# Mutating a minibinder against a spider ribonuclease H

The target was ribonuclease H from an orb-weaver spider (Araneidae), possibly a single domain of it: MALQLINEIPGVDIQIYTDGSKNEENQSGSGIYIKTPREVRKIKLRNPDNCSVFRSELLAIEAGLEAILNENNYGAVWILSDSRSSIQHLKDWNNVGDRTSISILKLLRHIGVDHKVHLQWIPSHVDIYGNEVADNLAKQGTAEPLCSTPSLTFDEIYSIRKNKDVEGPSIP

The starting binder had 74 residues: MSEEEKKLEEILDKILDKVLEYFKENGISEEEFKDKVQLNIMEIEYDKGKKEKYLKPYLVDNDDDIFSFPVKLN

The predicted pose of the binder on its target:
């Protein structure tokens, strides 16, 4: 059933496969595999520690939609997730209240002006290539450290700007 | 200050602008999020092996309620 569905997706449509992952050390990651009519894109990201798998799946969906905002010349968009709870959560849009889901719904509304959007559940571990790639990317994301950038609080970031404003004259 | 430190400060300043813009657009008090920013990497790999890296600030609210947005690393 799932392989038949995917084989019937038109080549002009965008396919976005998403997955969330958390390892034994509570490091969380998201993986996204995007197939457009013209190219493939692979996205991995490290999420905040202790982020649930459900949240990591939502963050994956958000990142996938953000990645295609500048795309044109395509048909529909298919969001393909093996998280039934994430798909159902977003389909129940009148009852979502978390910031990630609201961001997703805004992205879907924007894309949906000109493109049909499908929120499609797919089974895990049944040789769906895009889903397997997304799973591997999510696992890689759990292992991605912040590249040489330290973890900073908002106050630390804000202090950097405050010091810049005091140190020197403004130049256009 | 090194070139690397100046680049980091420019990125962090840009992130602060985007965070403050998000707060304004969503009616969020700065005090609510002051101590809960985490910076992580998002990487996009395209065909032919081209890669782009983005810095993602994560703002975590009560009950693990998260928002984020990418900032491109040039």
């Amino acid at each position: 059933m799932a392989l038949q569905l995917i084989n019937e997706i038109p080549g002009v449509d965008i396919q976005i496969y998403t997955d969330g992952s958390k390892n034994e050390e509570n490091q969380s990651g998201s993986g996204i595999y995007i197939k457009t009519p013209r190219e493939v894109r692979k996205i991995k990201l490290r999420n905040p520690d202790n982020c649930s798998v459900f949240r990591s799946e939502l963050l994956a969906i958000e990142a996938g939609l953000e990645a295609i905002l500048n795309e044109n010349n395509y048909g529909a968009v298919w969001i393909l997730s093996d998280s039934r709870s994430s798909i159902q959560h977003l389909k129940d849009w009148n009852n979502v209240g978390d910031r990630t889901s609201i961001s997703i719904l805004k992205l879907l509304r924007h894309i949906g002006v000109d493109h049909k959007v499908h929120l499609q559940w797919i089974p895990s571990h049944v040789d769906i290539y895009g889903n397997e790639v997304a799973d591997n990317l999510a696992k890689q994301g759990t292992a991605e450290p912040l590249c040489s950038t330290p973890s900073l609080t908002f106050d630390e970031i804000y202090s950097i700007r405050k010091n810049k404003d005091v140190e020197g004259p403004s130049i256009p | 200050m090194s070139e690397e430190e100046k680049k980091l400060e420019e990125i962090l300043d840009k992130i602060l602008d985007k965070v403050l813009e998000y707060f304004k657009e969503n009616g969020i008090s700065e005090e609510e999020f002051k101590d809960k920013v985490q910076l992580n990497i998002m990487e996009i790999e395209y065909d032919k092996g081209k890669k782009e890296k983005y810095l993602k600030p994560y703002l975590v609210d009560n009950d693990d309620d998260i928002f984020s947005f990418p900032v491109k690393l040039n």

The site had three parts. The binder's first helix lay against the target's F154–R161 helix, its first strand paired with the target's E39–R46 strand, and its second and third strands covered a patch around target P48, L59 and R99. All structures here were modeled, so every effect on binding is a prediction rather than a measurement.

## I66V

When I66V was modeled, the stability of the complex was essentially unaffected. In the binder's third strand, I66 had rested on target P48 and R55. The shorter valine kept the backbone hydrogen bond to target T100 but gave up that packing, and binder Q38 also left P48. The contacts did not explain why this cost so little. The starting design remained the running best.

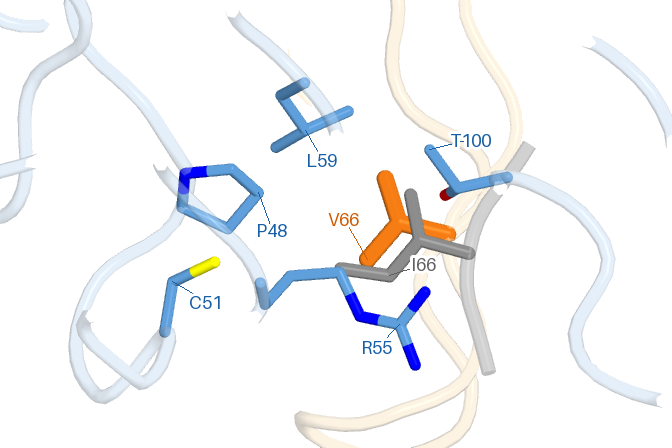
I66V near target P48, R55 and T100, with the old side chain gray, the new one orange and target residues blue. Here and below, any dashes link polar atoms that lie close in one sampled model; the description keeps to bonds found in a majority of the models.

## E9K, E43G and D47Q

This variant brought a predicted loss of affinity and was dropped. Binder E9 had touched target I160 from the first helix. In the first strand, E43 had made backbone and salt-bridge contacts with target K44, and D47 had hydrogen-bonded to target V40. The variant could not be placed reliably. Glycine may have loosened the strand, but no mutation was isolated.

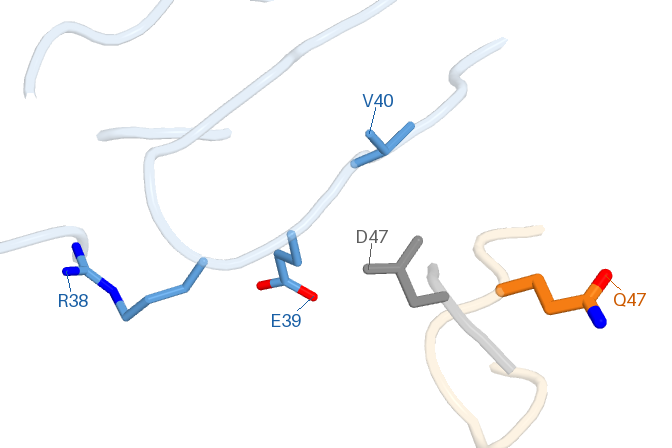
D47Q, overlaid on the earlier design's pose, near target R38, E39 and V40.

## Y58F

With Y58F, the binder was expected to bind better. This second-strand tyrosine had hydrogen-bonded to target N47 while lying against P48 and L59. Phenylalanine left N47, kept P48 and L59, and reached L45, while binder I66 picked up target C51. The largely nonpolar patch probably suited a ring without a hydroxyl. This became the running best.

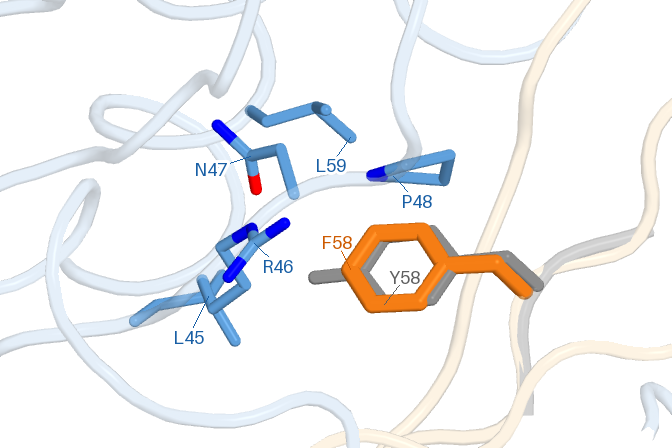
Y58F among target L45, N47, P48 and L59.

## F58P

Modeling F58P strongly destabilized the complex, leaving no trustworthy binding arrangement. Proline removed the aromatic ring that had covered target L45, P48 and L59. It also lacks a backbone NH and fits poorly in strands, so both packing and fold may have suffered. F58 stayed.

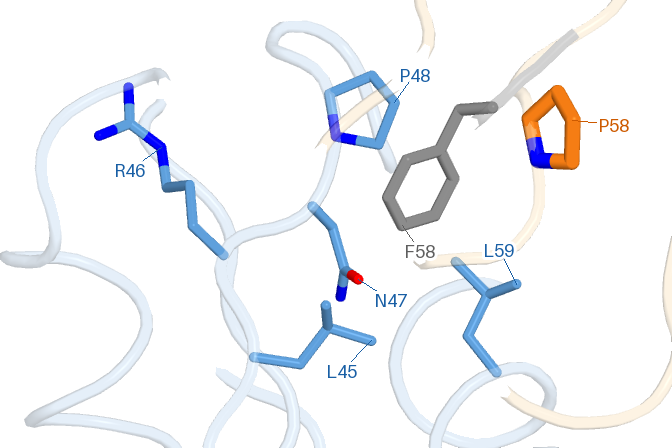
F58P, overlaid on the earlier design's pose, near target L45, P48 and L59.

## D47K

D47K lowered predicted affinity and was discarded. Binder D47 sat close to target E39, so reversing its charge looked attractive on paper. However, lysine formed no salt bridge there and lost the packing with E39 and V40, leaving only a backbone pairing with V40. Binder K56 and P70 also lost target E66, and new contacts from Y22 to target R99 and S68 to target E62 apparently did not compensate.

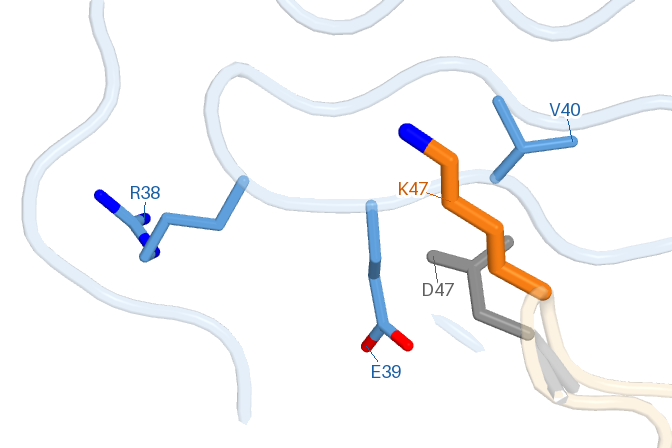
D47K beside target R38, E39 and V40.

## Q38E, M42Q and Y46F

As for this first-strand trio, the binder was predicted to bind much worse, and it was rejected. Q38 had grazed target P48 and S151, M42 had rested on I43 and L45, and Y46 had leaned on R41. The variant's placement was too uncertain to read new contacts or single out a cause.

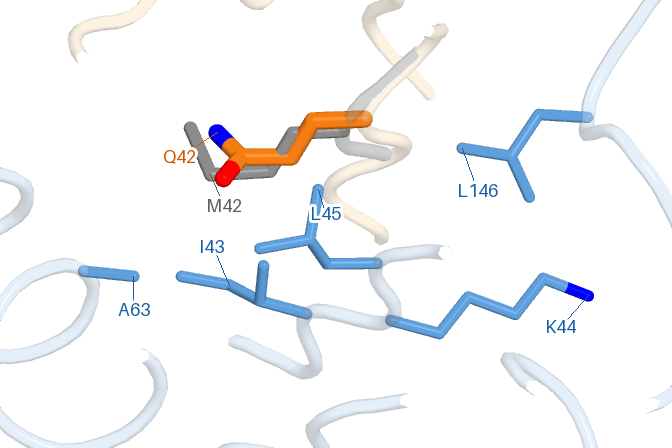
M42Q near target I43, K44 and L45.

## E45M and D65Y

When these mutations were modeled, the complex was about as stable as before. In the first strand, M45 kept the backbone pairing with target K42 and added packing against K42 and K44. In the third, Y65 gave up the aspartate's salt bridges to target R55 and R99 and found no lasting partner. Neighboring I66 and F67 lost contacts while N40 and I41 gained hydrogen bonds, so the effects may have canceled. Neither mutation was kept.

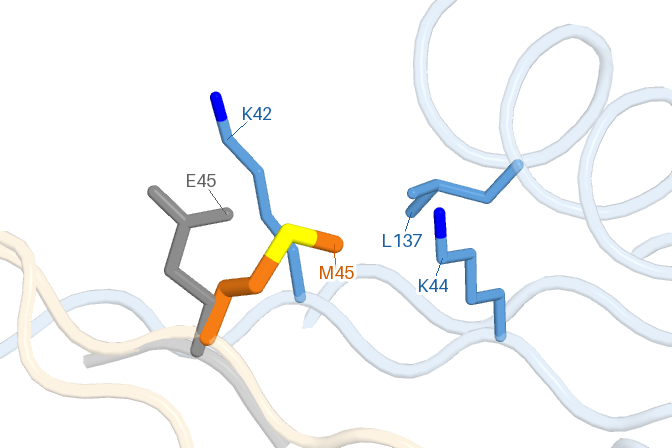
E45M beside target K42 and K44.

## F23M, F33L and M42Q

This combination produced a predicted gain in affinity and became the running best. In the first helix, M23 touched target F154 as phenylalanine had. Loop residue 33, previously just brushing target R99, now reached F154 as leucine, and Q42 kept methionine's contacts with target I43 and L45. Binder Y22 and D35 gained polar contacts with R99.

Extra nonpolar cover on F154 may have helped, though no mutation could be credited alone. M42Q was evidently tolerable in this company, despite having been part of the earlier first-strand trio.

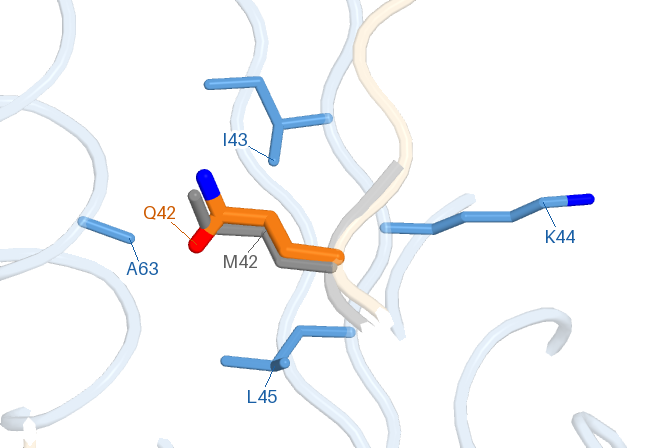
M42Q near target I43, L45 and A63.

## K56R

With K56R, the binder was expected to bind more tightly. The second-strand lysine had touched target L45 and formed a salt bridge with E66. Arginine did the same and also bridged to E62, probably because its broad guanidinium group could span the neighboring acids. The mutation was carried forward, although contacts from binder Y22, E30 and K36 lapsed.

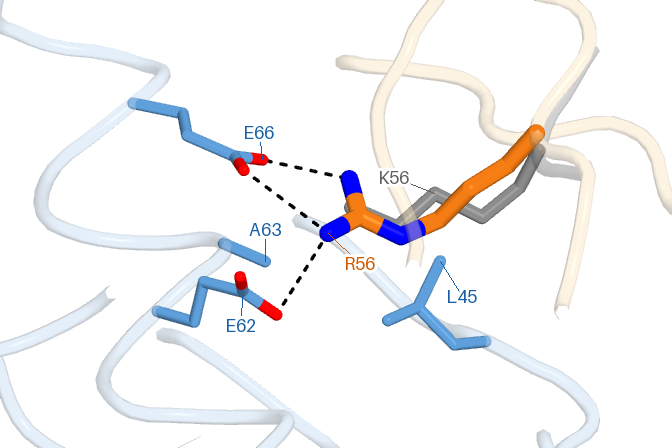
K56R facing target L45, E62 and E66.

## K36P and D61F

Modeling this pair stabilized the complex, making it the running best. Loop residue K36 had only skimmed target S151 and L152, whereas proline settled against T153 and may have stiffened the loop. In the second strand, F61 lay against target R99 as aspartate had, offering an aromatic face that can suit arginine.

Binder L16 gained target I157, V37 moved from L152 to F154, and D64 hydrogen-bonded to S52, while the D35–R99 salt bridge and L39–C147 backbone pairing disappeared. The mutations' contributions could not be separated.

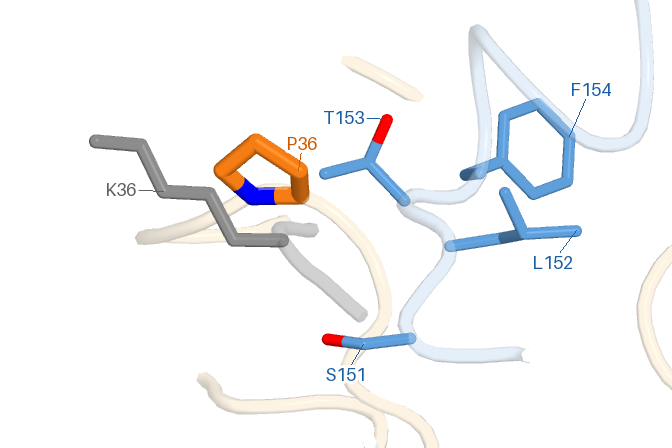
K36P beside target S151, L152, T153 and F154.

## E30P, Y46F and F67V

This variant showed a large loss of predicted affinity and was dropped. Each position kept its target partners: loop residue P30 had F154, first-strand F46 had E39 and R41, and third-strand V67 had R99. Elsewhere, binder F58 lost target L59 and D64 lost its packing with R55, while E32 gained a salt bridge to R99. These shifts hardly explained the size of the drop. Y46F had now appeared in two sharply weaker models, but never alone.

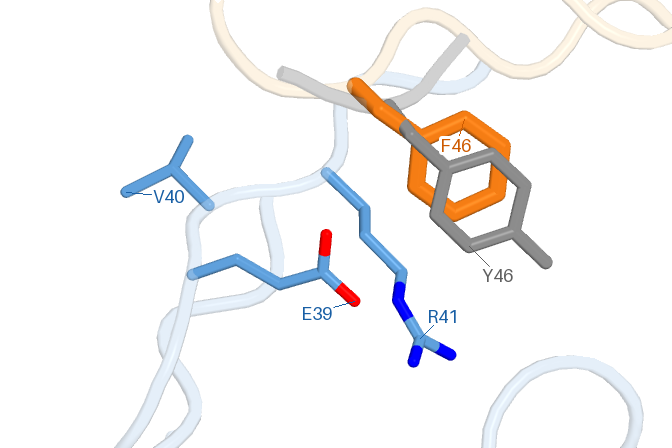
Y46F against target E39, V40 and R41.

## L8F and I44H

As for L8F with I44H, predicted binding was about as good as before. In the first helix, the larger F8 traded target P150 for T149. In the first strand, H44 touched target I43 just as isoleucine had, and binder E43 regained its salt bridge to target K44. The running best was unchanged.

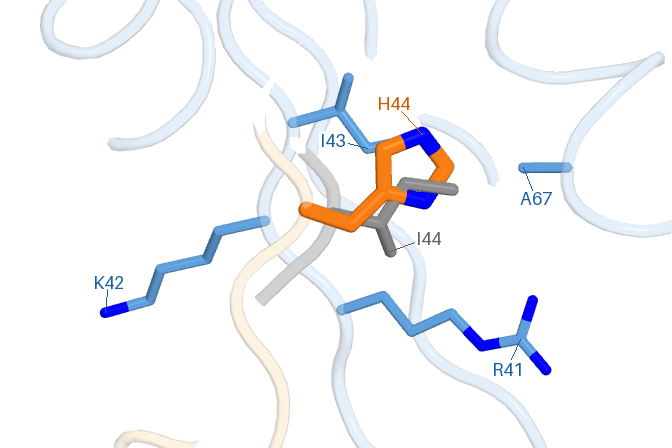
I44H near target R41, K42 and I43.

## I44H alone

When I44H was modeled by itself, the complex was again about equally stable. Histidine kept the contact with target I43 and the E43–K44 salt bridge returned, so position 44 apparently did not need a strictly nonpolar side chain. The matching results also suggested that L8F had mattered little. I44 was retained.

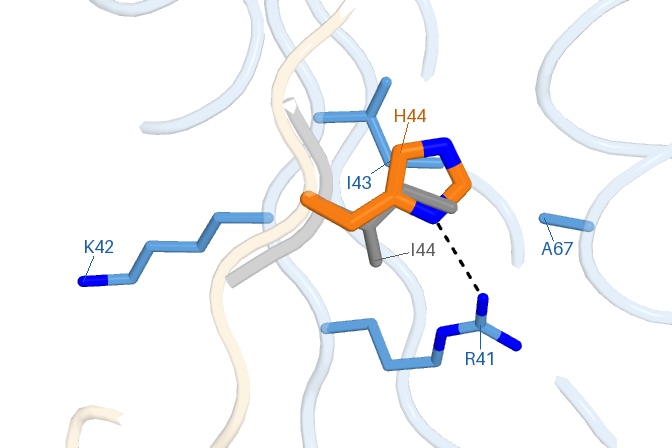
I44H beside target I43 and A67.

## I41V

I41V left predicted affinity roughly level and was not adopted. This first-strand isoleucine had touched target C147, whereas the shorter valine only grazed L45. The C147 contact therefore seemed to contribute little.

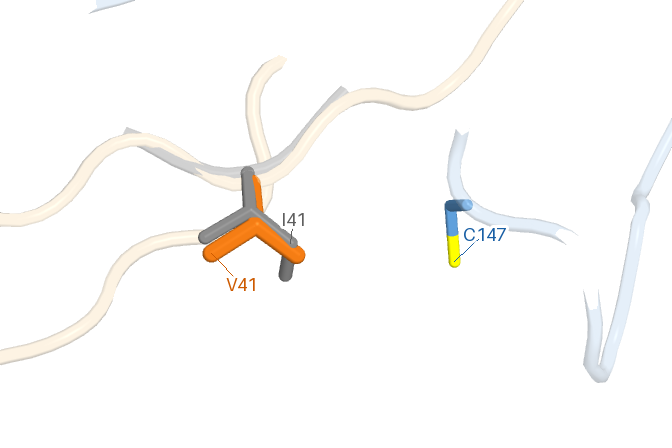
I41V near target C147.

## L12I

With L12I, the binder was expected to bind about as well as before. Both isomers rested against target I157 from the first helix, suggesting that nonpolar bulk mattered more than branching here. L12 stayed.

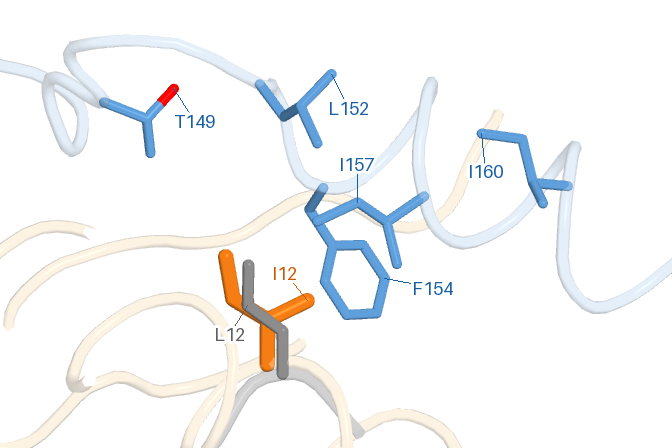
L12I near target F154, I157 and I160.

## V37Y

Modeling V37Y destabilized the complex, and valine was kept. Tyrosine still touched target F154 from the loop, but binder D64 lost its hydrogen bonds to target S52 and its packing with R55. The bulkier ring may have nudged the binder enough to disturb that separate patch.

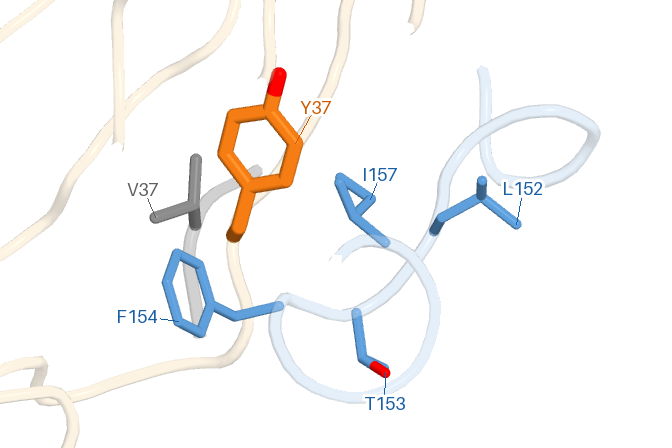
V37Y beside target L152, T153, F154 and I157.

## The resulting design

The overall best carried F23M, F33L, K36P, M42Q, K56R, Y58F and D61F. It had a confidently modeled interface and was predicted to bind far better than the start.

Its sequence was: MSEEEKKLEEILDKILDKVLEYMKENGISEEELKDPVQLNIQEIEYDKGKKEKYLRPFLVFNDDDIFSFPVKLN

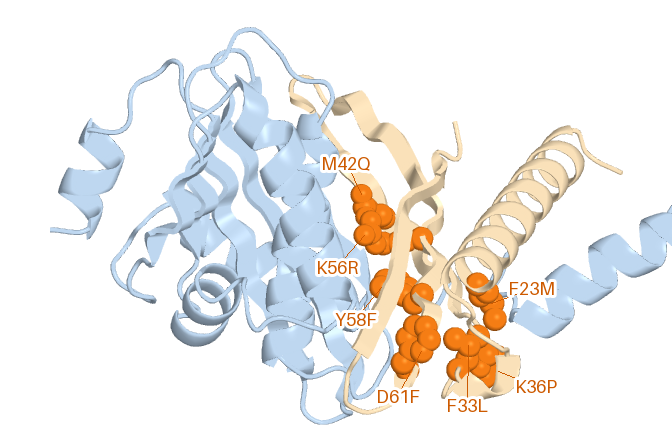
The whole final complex, with the target pale blue, the binder pale orange and side chains that differ from the start as orange spheres.

## What this target wants from a binder

The predictions favored nonpolar cover for target F154 and I157, supplied by binder L12, L16, V19, L20 and V37, with D13 and D17 meeting target R161 nearby. They also favored an intact strand along target V40–R46, held by hydrogen bonds from binder N40, E45 and D47. Positions 41 and 44 tolerated the substitutions tried.

The clearest individual preferences were phenylalanine at binder 58, over target L45, P48 and L59, and arginine at 56, between target E62 and E66. Binder D64, D65, I66 and F67 completed the interface around target S52, R55, R99 and T100. F61, P36, M23, L33 and Q42 were supported only in combination.

The models argued against proline at 58, lysine at 47 and tyrosine at 37. Glycine at 43 and phenylalanine at 46 deserved caution, though neither was tested alone.